The target was a DUF6894 domain-containing protein from the Rhizobium/Agrobacterium group.

Target sequence: MSSFQFRFWDRDGAVATDEIYEFRDLFAAVDEAKLVLAEMVLDGIPAKSGDVMAVEVVNADGVIAAKVGLTLSVDYPSA

Starting nanobody, numbered sequentially along the chain: EVQLVESGGGLVQAGGSLRLSCVASGINARMYPVAWYRQPPGNERDWVATIMVTYTEYADSVKGRFTVSRDNAKNTLYLQMNSLEPEDTATYYCWDEIKKIWGQGTLVTVSS

Modelled complex:
Amino acid sequence: MSSFQFRFWDRDGAVATDEIYEFRDLFAAVDEAKLVLAEMVLDGIPAKSGDVMAVEVVNADGVIAAKVGLTLSVDYPSA
Amino acid sequence: EVQLVESGGGLVQAGGSLRLSCVASGINARMYPVAWYRQPPGNERDWVATIMVTYTEYADSVKGRFTVSRDNAKNTLYLQMNSLEPEDTATYYCWDEIKKIWGQGTLVTVSS
């Protein structure tokens, strides 16, 4: 088991969790972060092109071990 | 303007069971991750359990007795509490880790 903390990013800024989470390994933590990111998108879909949402997976040494991210793009072809 | 409202607390005899609910309402009402905390009378809030999408973790003092679950269709989180002990007496709160908001709390009293 390894310890990780999540940092959540959206259009309103960044928030780190207060809690430390225990996962079997980094890949398990990344898999959960992907699912959380999907829920964040459903909760507050980015409103305009260029908006980003992400979950950073931070290990016990305080190092960002992974960043799971999305960027919204909307293209309006010329009429 | 998300609000969290806990319910399901009450008086129960030792060895009994209760199920608490945490209902999220308002714009952006999804709760991922969410934690349960409890505050025994005259003490500080203690962590009880956390749930994300598939991940769950429990404090050692409640492992095997408490289970968190979620009904996504209702934006509702549950805490199933079995084999209750007098030491479980507390006000129980849900906590949204991203939005940094607490519910109002629901009182659980376990009598011997």
């Amino acid at each position: 088991m390894s310890s990780f903390q999540f940092r959540f990013w959206d259009r309103d800024g960044a928030v780190a969790t207060d809690e430390i989470y225990e996962f079997r390994d980094l890949f398990a933590a990344v898999d959960e972060a992907k699912l959380v990111l999907a829920e964040m998108v459903l909760d507050g879909i980015p409103a305009k092109s260029g908006d980003v949402m992400a979950v950073e997976v931070v290990n016990a040494d305080g190092v960002i071990a992974a960043k799971v991210g999305l960027t919204l793009s909307v293209d309006y072809p010329s009429a | 303007e998300v609000q969290l409202v806990e319910s399901g607390g009450g008086l129960v005899q030792a060895g009994g069971s209760l199920r608490l609910s945490c209902v999220a309402s308002g714009i952006n009402a999804r709760m991922y991750p969410v934690a349960w905390y409890r505050q025994p009378p005259g003490n500080e809030r203690d962590w009880v359990a956390t749930i994300m999408v598939t991940y769950t973790e429990y404090a050692d003092s409640v492992k095997g007795r408490f289970t968190v679950s979620r009904d996504n269709a209702k934006n509702t989180l549950y805490l199933q509490m079995n084999s209750l002990e007098p030491e479980d007496t507390a006000t129980y709160y849900c906590w949204d880790e991203i939005k940094k908001i607490w519910g109002q709390g629901t009182l659980v009293t376990v009598s011997s």

All structures and effects described here were computed rather than measured, and real binding may differ.

Mutating the binder's lysine 99 to leucine, in CDR3, was predicted to leave the target held about as tightly. The lysine had formed a salt bridge with the target's Asp43, whereas leucine found no steady partner. That bridge appeared dispensable, and the starting design stayed.

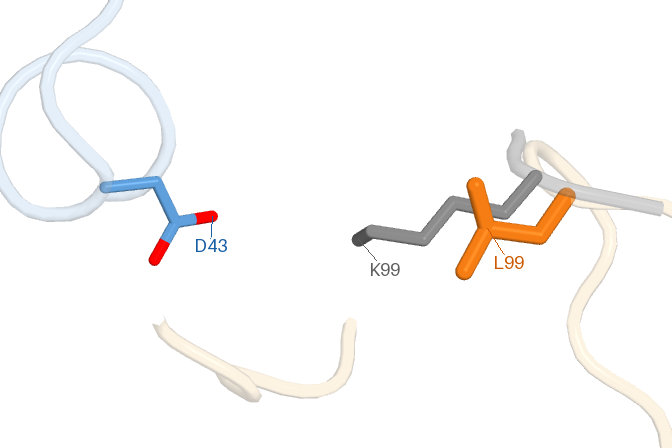
Lysine 99 to leucine near Asp43, with the old side chain in gray, the new one in orange and target residues in blue. In every panel, a dashed line is a polar contact in that particular model; the text counts only contacts that most of the models share.

With valine 53 changed to leucine and tyrosine 55 to asparagine, both in CDR2, the complex was expected to form far less readily. Valine had rested on the target's helical Leu35 and Val36, and tyrosine on Tyr21, Phe23 and Glu32. No reliable binding arrangement emerged, so neither mutation could be singled out.

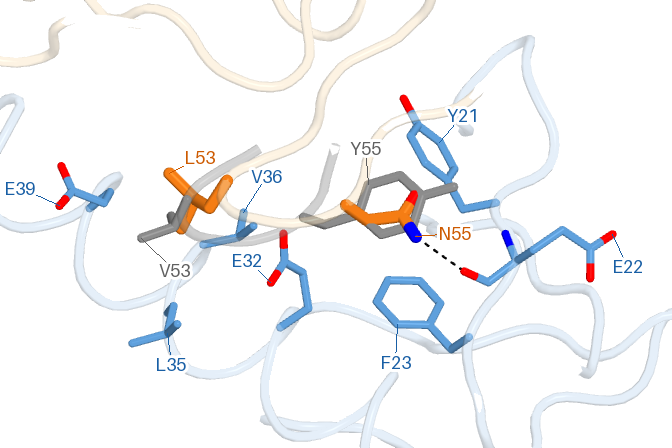
Valine 53 to leucine and tyrosine 55 to asparagine, with the target's Tyr21, Phe23, Glu32, Leu35 and Val36.

When lysine 100 to tyrosine was introduced into CDR3, predicted binding held steady. The ring kept contact with the target's Val15 but gave up the salt bridge to Asp18 and the hydrogen bond to the Ala16 backbone. Those links seemed to add little overall, and lysine remained.

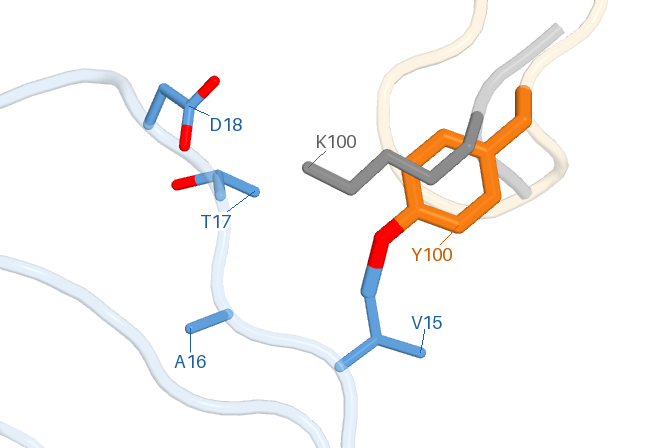
Lysine 100 to tyrosine beside the target's Val15, Ala16 and Asp18.

Introducing glutamate 57 to glutamine in CDR2 and isoleucine 98 to leucine in CDR3 raised modelled binding. Glutamate had only grazed the target, while glutamine lay against Tyr21 and hydrogen-bonded to the Glu22 backbone. Leucine kept isoleucine's contacts with the target's Phe8 and Met40. Removing a negative charge beside an acidic strand may have helped, though neither mutation was tried alone. Both were carried forward.

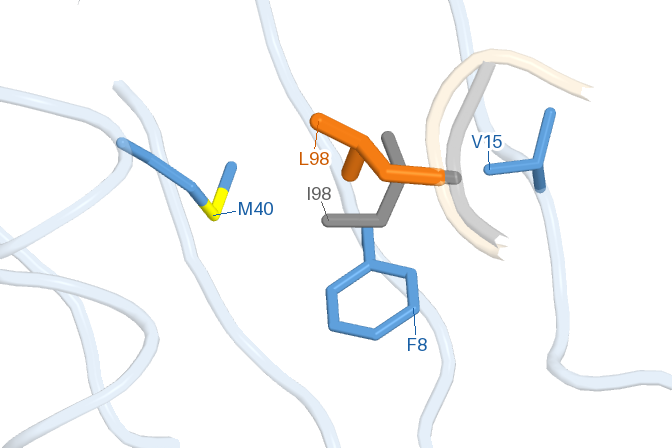
Isoleucine 98 to leucine, with the target's Phe8, Val15 and Met40.

Modelling arginine 30 to lysine in CDR1 with glutamate 97 to arginine in CDR3 suggested much poorer binding than the best design so far. Lys30 kept the salt bridge to the target's Glu39 but lost Leu42. Arg97 formed bridges to the target's Asp18 and Glu19, yet lost glutamate's hydrogen bonds to Tyr21 and the Asp18 backbone. The binder's Tyr37 and Trp47 also left Glu19, so the new charge pairing may have come at the expense of fit.

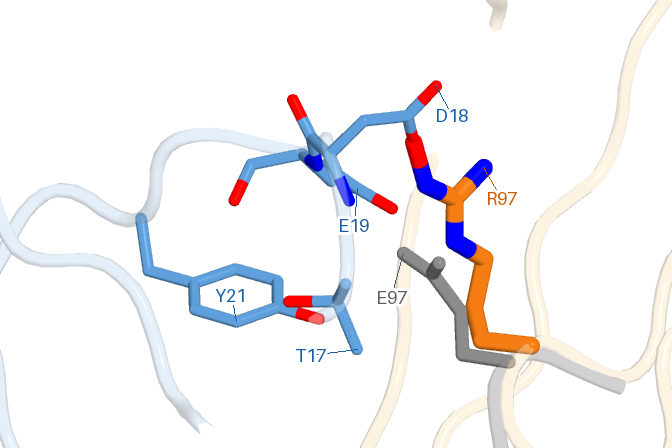
Glutamate 97 to arginine, with the target's Thr17, Asp18, Glu19 and Tyr21.

Swapping asparagine 28 to aspartate in CDR1 and valine 53 to tyrosine left a far weaker predicted binder. Asp28 all but lost contact with the target's Asp43, plausibly through charge repulsion. Tyr53 reached the target's Glu39 but no longer touched Val36, hinting at a poor fit against the helix. Either could have been responsible.

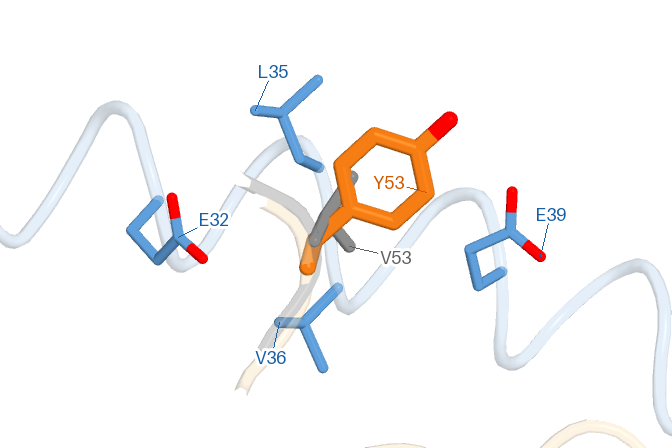
Valine 53 to tyrosine, with the target's Glu32, Leu35, Val36 and Glu39.

With tyrosine 55 mutated to histidine, the target was expected to be held equally tightly. The smaller ring lost the target's Tyr21 but still met Phe23 and Glu32 and hydrogen-bonded to the Glu22 backbone. Another aromatic residue seemed acceptable here, but the best design so far was unchanged.

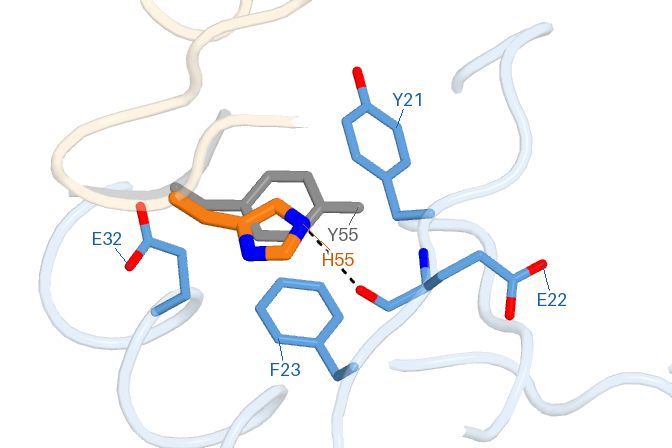
Tyrosine 55 to histidine among the target's Tyr21, Glu22, Phe23 and Glu32.

After tyrosine 32 became histidine in CDR1 and threonine 54 became lysine in CDR2, the modelled complex formed about as readily. His32 added a hydrogen bond to the target's Glu39. Lys54 lost threonine's side-chain bond to the target's Glu32 but kept the backbone one. Gains and losses may have cancelled, and the pair was not retained.

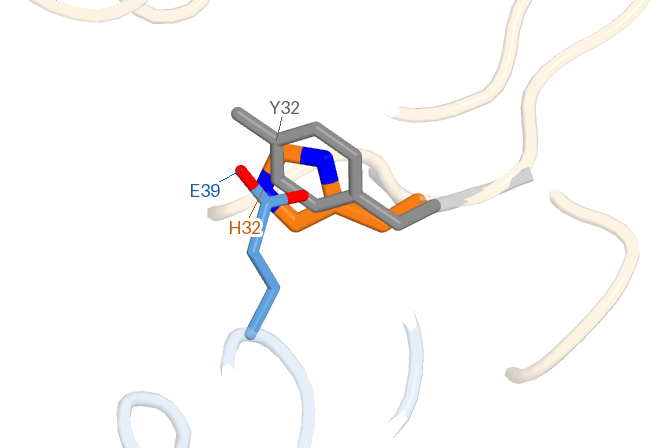
Tyrosine 32 to histidine beside the target's Glu39.

When methionine 52 to asparagine and tyrosine 55 to isoleucine entered CDR2 of the best design so far, predicted binding declined sharply, with no dependable placement on the target. Methionine had nestled among the target's Phe6, Tyr21, Phe23 and Glu32. A short polar side chain probably suited that largely aromatic patch poorly, although the loss of the ring at 55 could also have mattered.

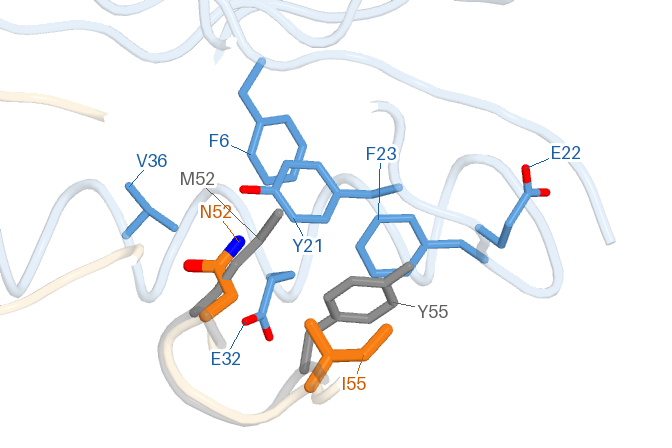
Methionine 52 to asparagine and tyrosine 55 to isoleucine, with the target's Phe6, Tyr21, Phe23 and Glu32.

Introducing proline 33 to glutamate in CDR1 and glutamate 97 to glutamine lowered computed binding. Glu33 kept proline's contact with the target's Phe8 and hydrogen-bonded to Tyr21. Gln97 moved to the target's Glu19, abandoning Thr17, Asp18 and Tyr21. Placing a charge against Phe8 or losing the hydrogen bonds at 97 could each explain the drop.

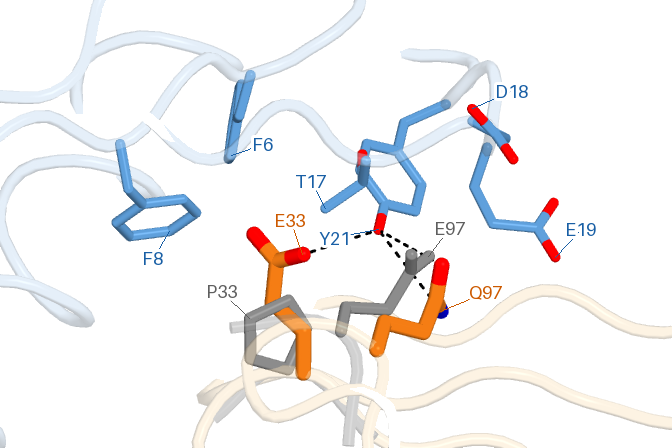
Proline 33 to glutamate and glutamate 97 to glutamine, with the target's Phe8, Thr17, Asp18, Glu19 and Tyr21.

Predictions for methionine 52 to asparagine together with threonine 54 to asparagine suggested far poorer binding, again without a credible complex. Threonine had hydrogen-bonded to the target's Glu32 and touched Leu35. Since an earlier candidate had tolerated lysine at 54, suspicion fell mainly on the loss of methionine.

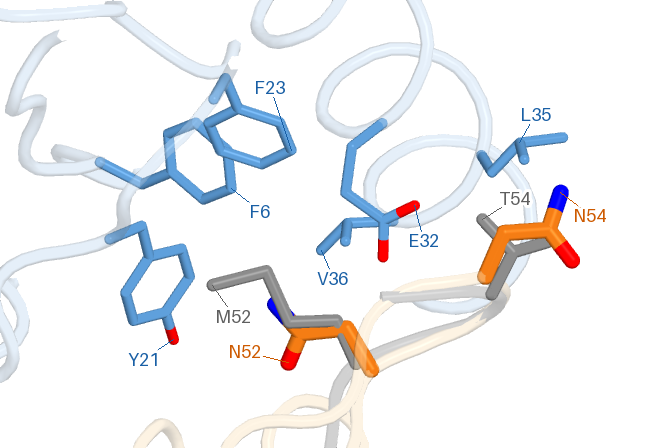
Methionine 52 and threonine 54 to asparagine, with the target's Phe6, Tyr21, Phe23, Glu32 and Leu35.

Swapping valine 53 to lysine left the nanobody a weaker predicted binder. Lysine gained a salt bridge to the target's Glu39 but, like tyrosine before it, lost Val36. This isolated mutation suggested that compact hydrophobic contact with the helix was worth more than an added charge pair.

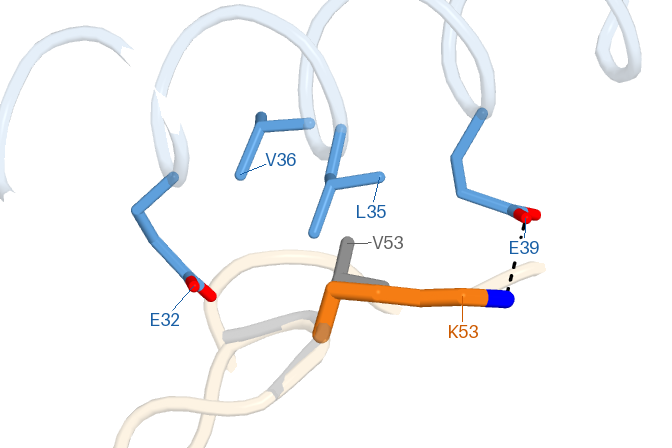
Valine 53 to lysine, with the target's Glu32, Leu35, Val36 and Glu39.

With arginine 30 changed to glycine and proline 33 to valine, the target was predicted to be held more tightly. Glycine gave up arginine's contacts with the target's Glu39 and Leu42 and only brushed Asp43, but the binder's Arg70 and Asn72 now engaged Glu39. Val33 touched the target's Tyr21 as well as Phe8. Broader hydrophobic contact or a more flexible CDR1 may have helped, and the pair became part of the best design so far.

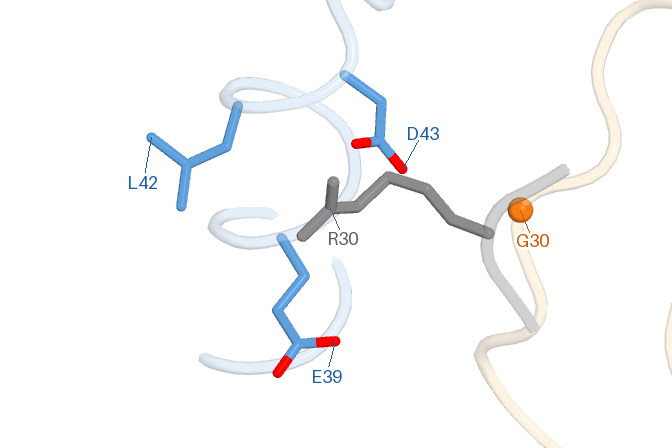
Arginine 30 to glycine near the target's Glu39, Leu42 and Asp43.

Once tyrosine 55 was mutated to phenylalanine, the complex was expected to form more readily. The ring stayed against the target's Tyr21, Phe23 and Glu32, while the hydrogen bond to the Glu22 backbone disappeared. Elsewhere, the binder's Val33 reached Val36 and its Thr50 hydrogen-bonded to Tyr21. Ring packing apparently mattered more than the hydroxyl, and phenylalanine was kept.

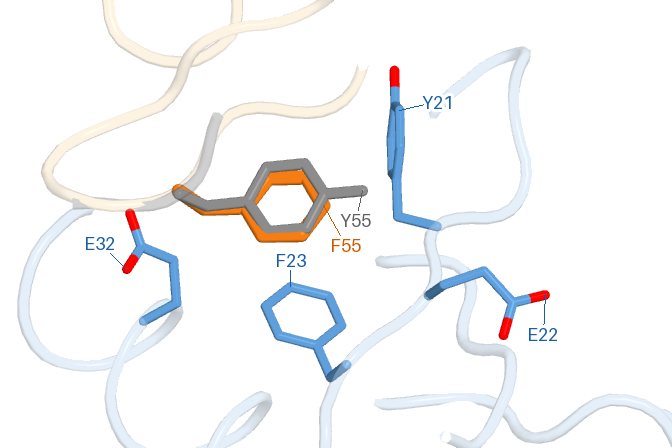
Tyrosine 55 to phenylalanine among the target's Tyr21, Glu22, Phe23 and Glu32.

When methionine 52 to histidine and lysine 100 to tyrosine were introduced, modelled binding fell steeply and no trustworthy arrangement was found. Tyr100 had been neutral in the starting design, so the likelier cause was a rigid, polar ring replacing methionine against the target's Phe6 and Tyr21.

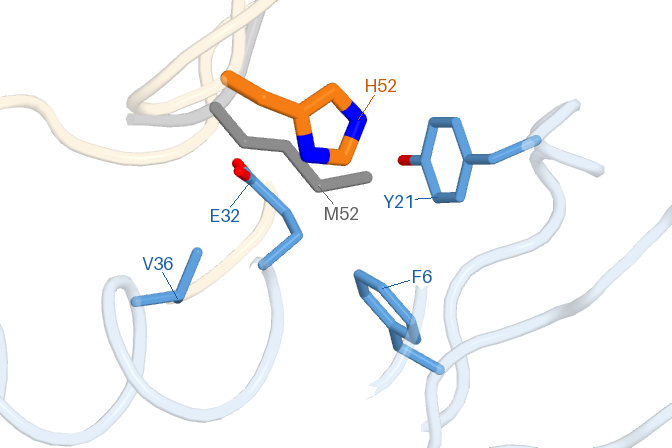
Methionine 52 to histidine, with the target's Phe6, Tyr21, Glu32 and Val36.

Introducing methionine 52 to arginine alone greatly lowered predicted binding, leaving no reliable complex. Even with the target's Glu32 nearby, a long charged side chain could not stand in for methionine. As with asparagine and histidine, polarity probably suited the patch around the target's Phe6 and Tyr21 badly.

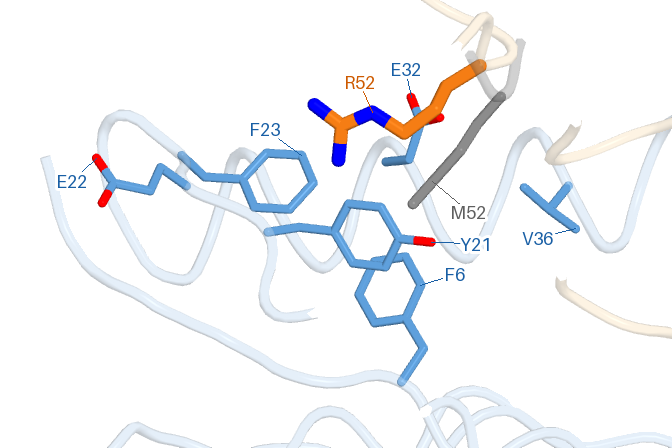
Methionine 52 to arginine, with the target's Phe6, Tyr21, Phe23, Glu32 and Val36.

Modelling valine 53 to phenylalanine with glutamate 97 to tyrosine suggested poorer binding. Phe53 lost the target's Val36, as tyrosine and lysine had. Tyr97 kept the target's Thr17 and Tyr21 but left Asp18, as did the binder's Trp95 and Lys100. Both mutations shed contacts, and their effects could not be separated.

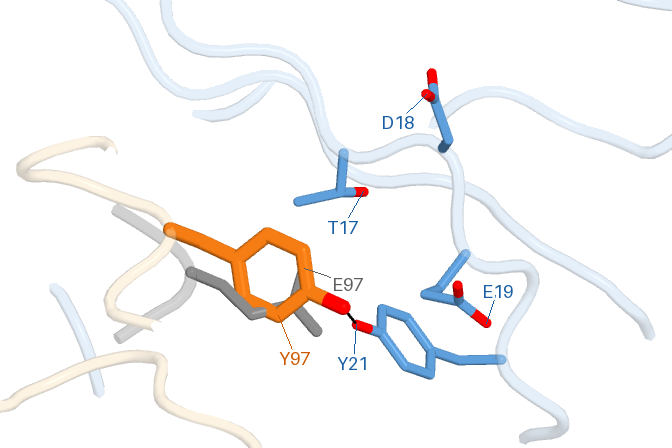
Glutamate 97 to tyrosine, with the target's Thr17, Asp18, Glu19 and Tyr21.

The best design overall carried Gly30, Val33, Phe55, Gln57 and Leu98. It was predicted to bind far better than the start, with a confidently modelled interface.

Final sequence: EVQLVESGGGLVQAGGSLRLSCVASGINAGMYVVAWYRQPPGNERDWVATIMVTFTQYADSVKGRFTVSRDNAKNTLYLQMNSLEPEDTATYYCWDELKKIWGQGTLVTVSS

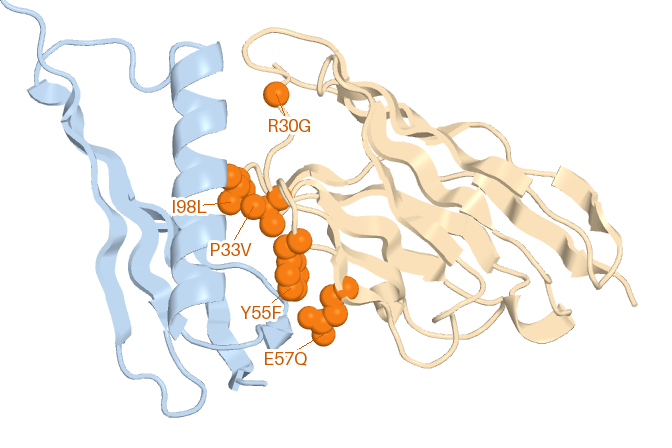
The final complex, with the target in pale blue, the binder in pale orange and the side chains that differ from the start as orange spheres.

The predictions favored a hydrophobic CDR2 core: methionine at 52 against the target's Phe6 and Tyr21, compact valine at 53 against Leu35 and Val36, and an aromatic ring at 55, preferably phenylalanine, against Tyr21 and Phe23. The backbone of binder residues 53 to 55 hydrogen-bonded to the target's Glu32. Around this core, aliphatic residues at 33 and 98 covered the target's Phe8, neutral glutamine at 57 met the Glu22 backbone, and glycine at 30 accompanied Arg70 taking over Glu39, though these mutations were only tried in pairs.

The same predictions argued against polar residues at 52 and larger ones at 53. Glutamate at 97, hydrogen-bonded to the target's Tyr21 and Asp18 backbone, seemed worth keeping despite its acidic neighbors, although it was never replaced alone. Acidic as this surface was, the candidates that placed new salt bridges at 53 or 97 fared worse, while those at 99 and 100 could be removed at little predicted cost.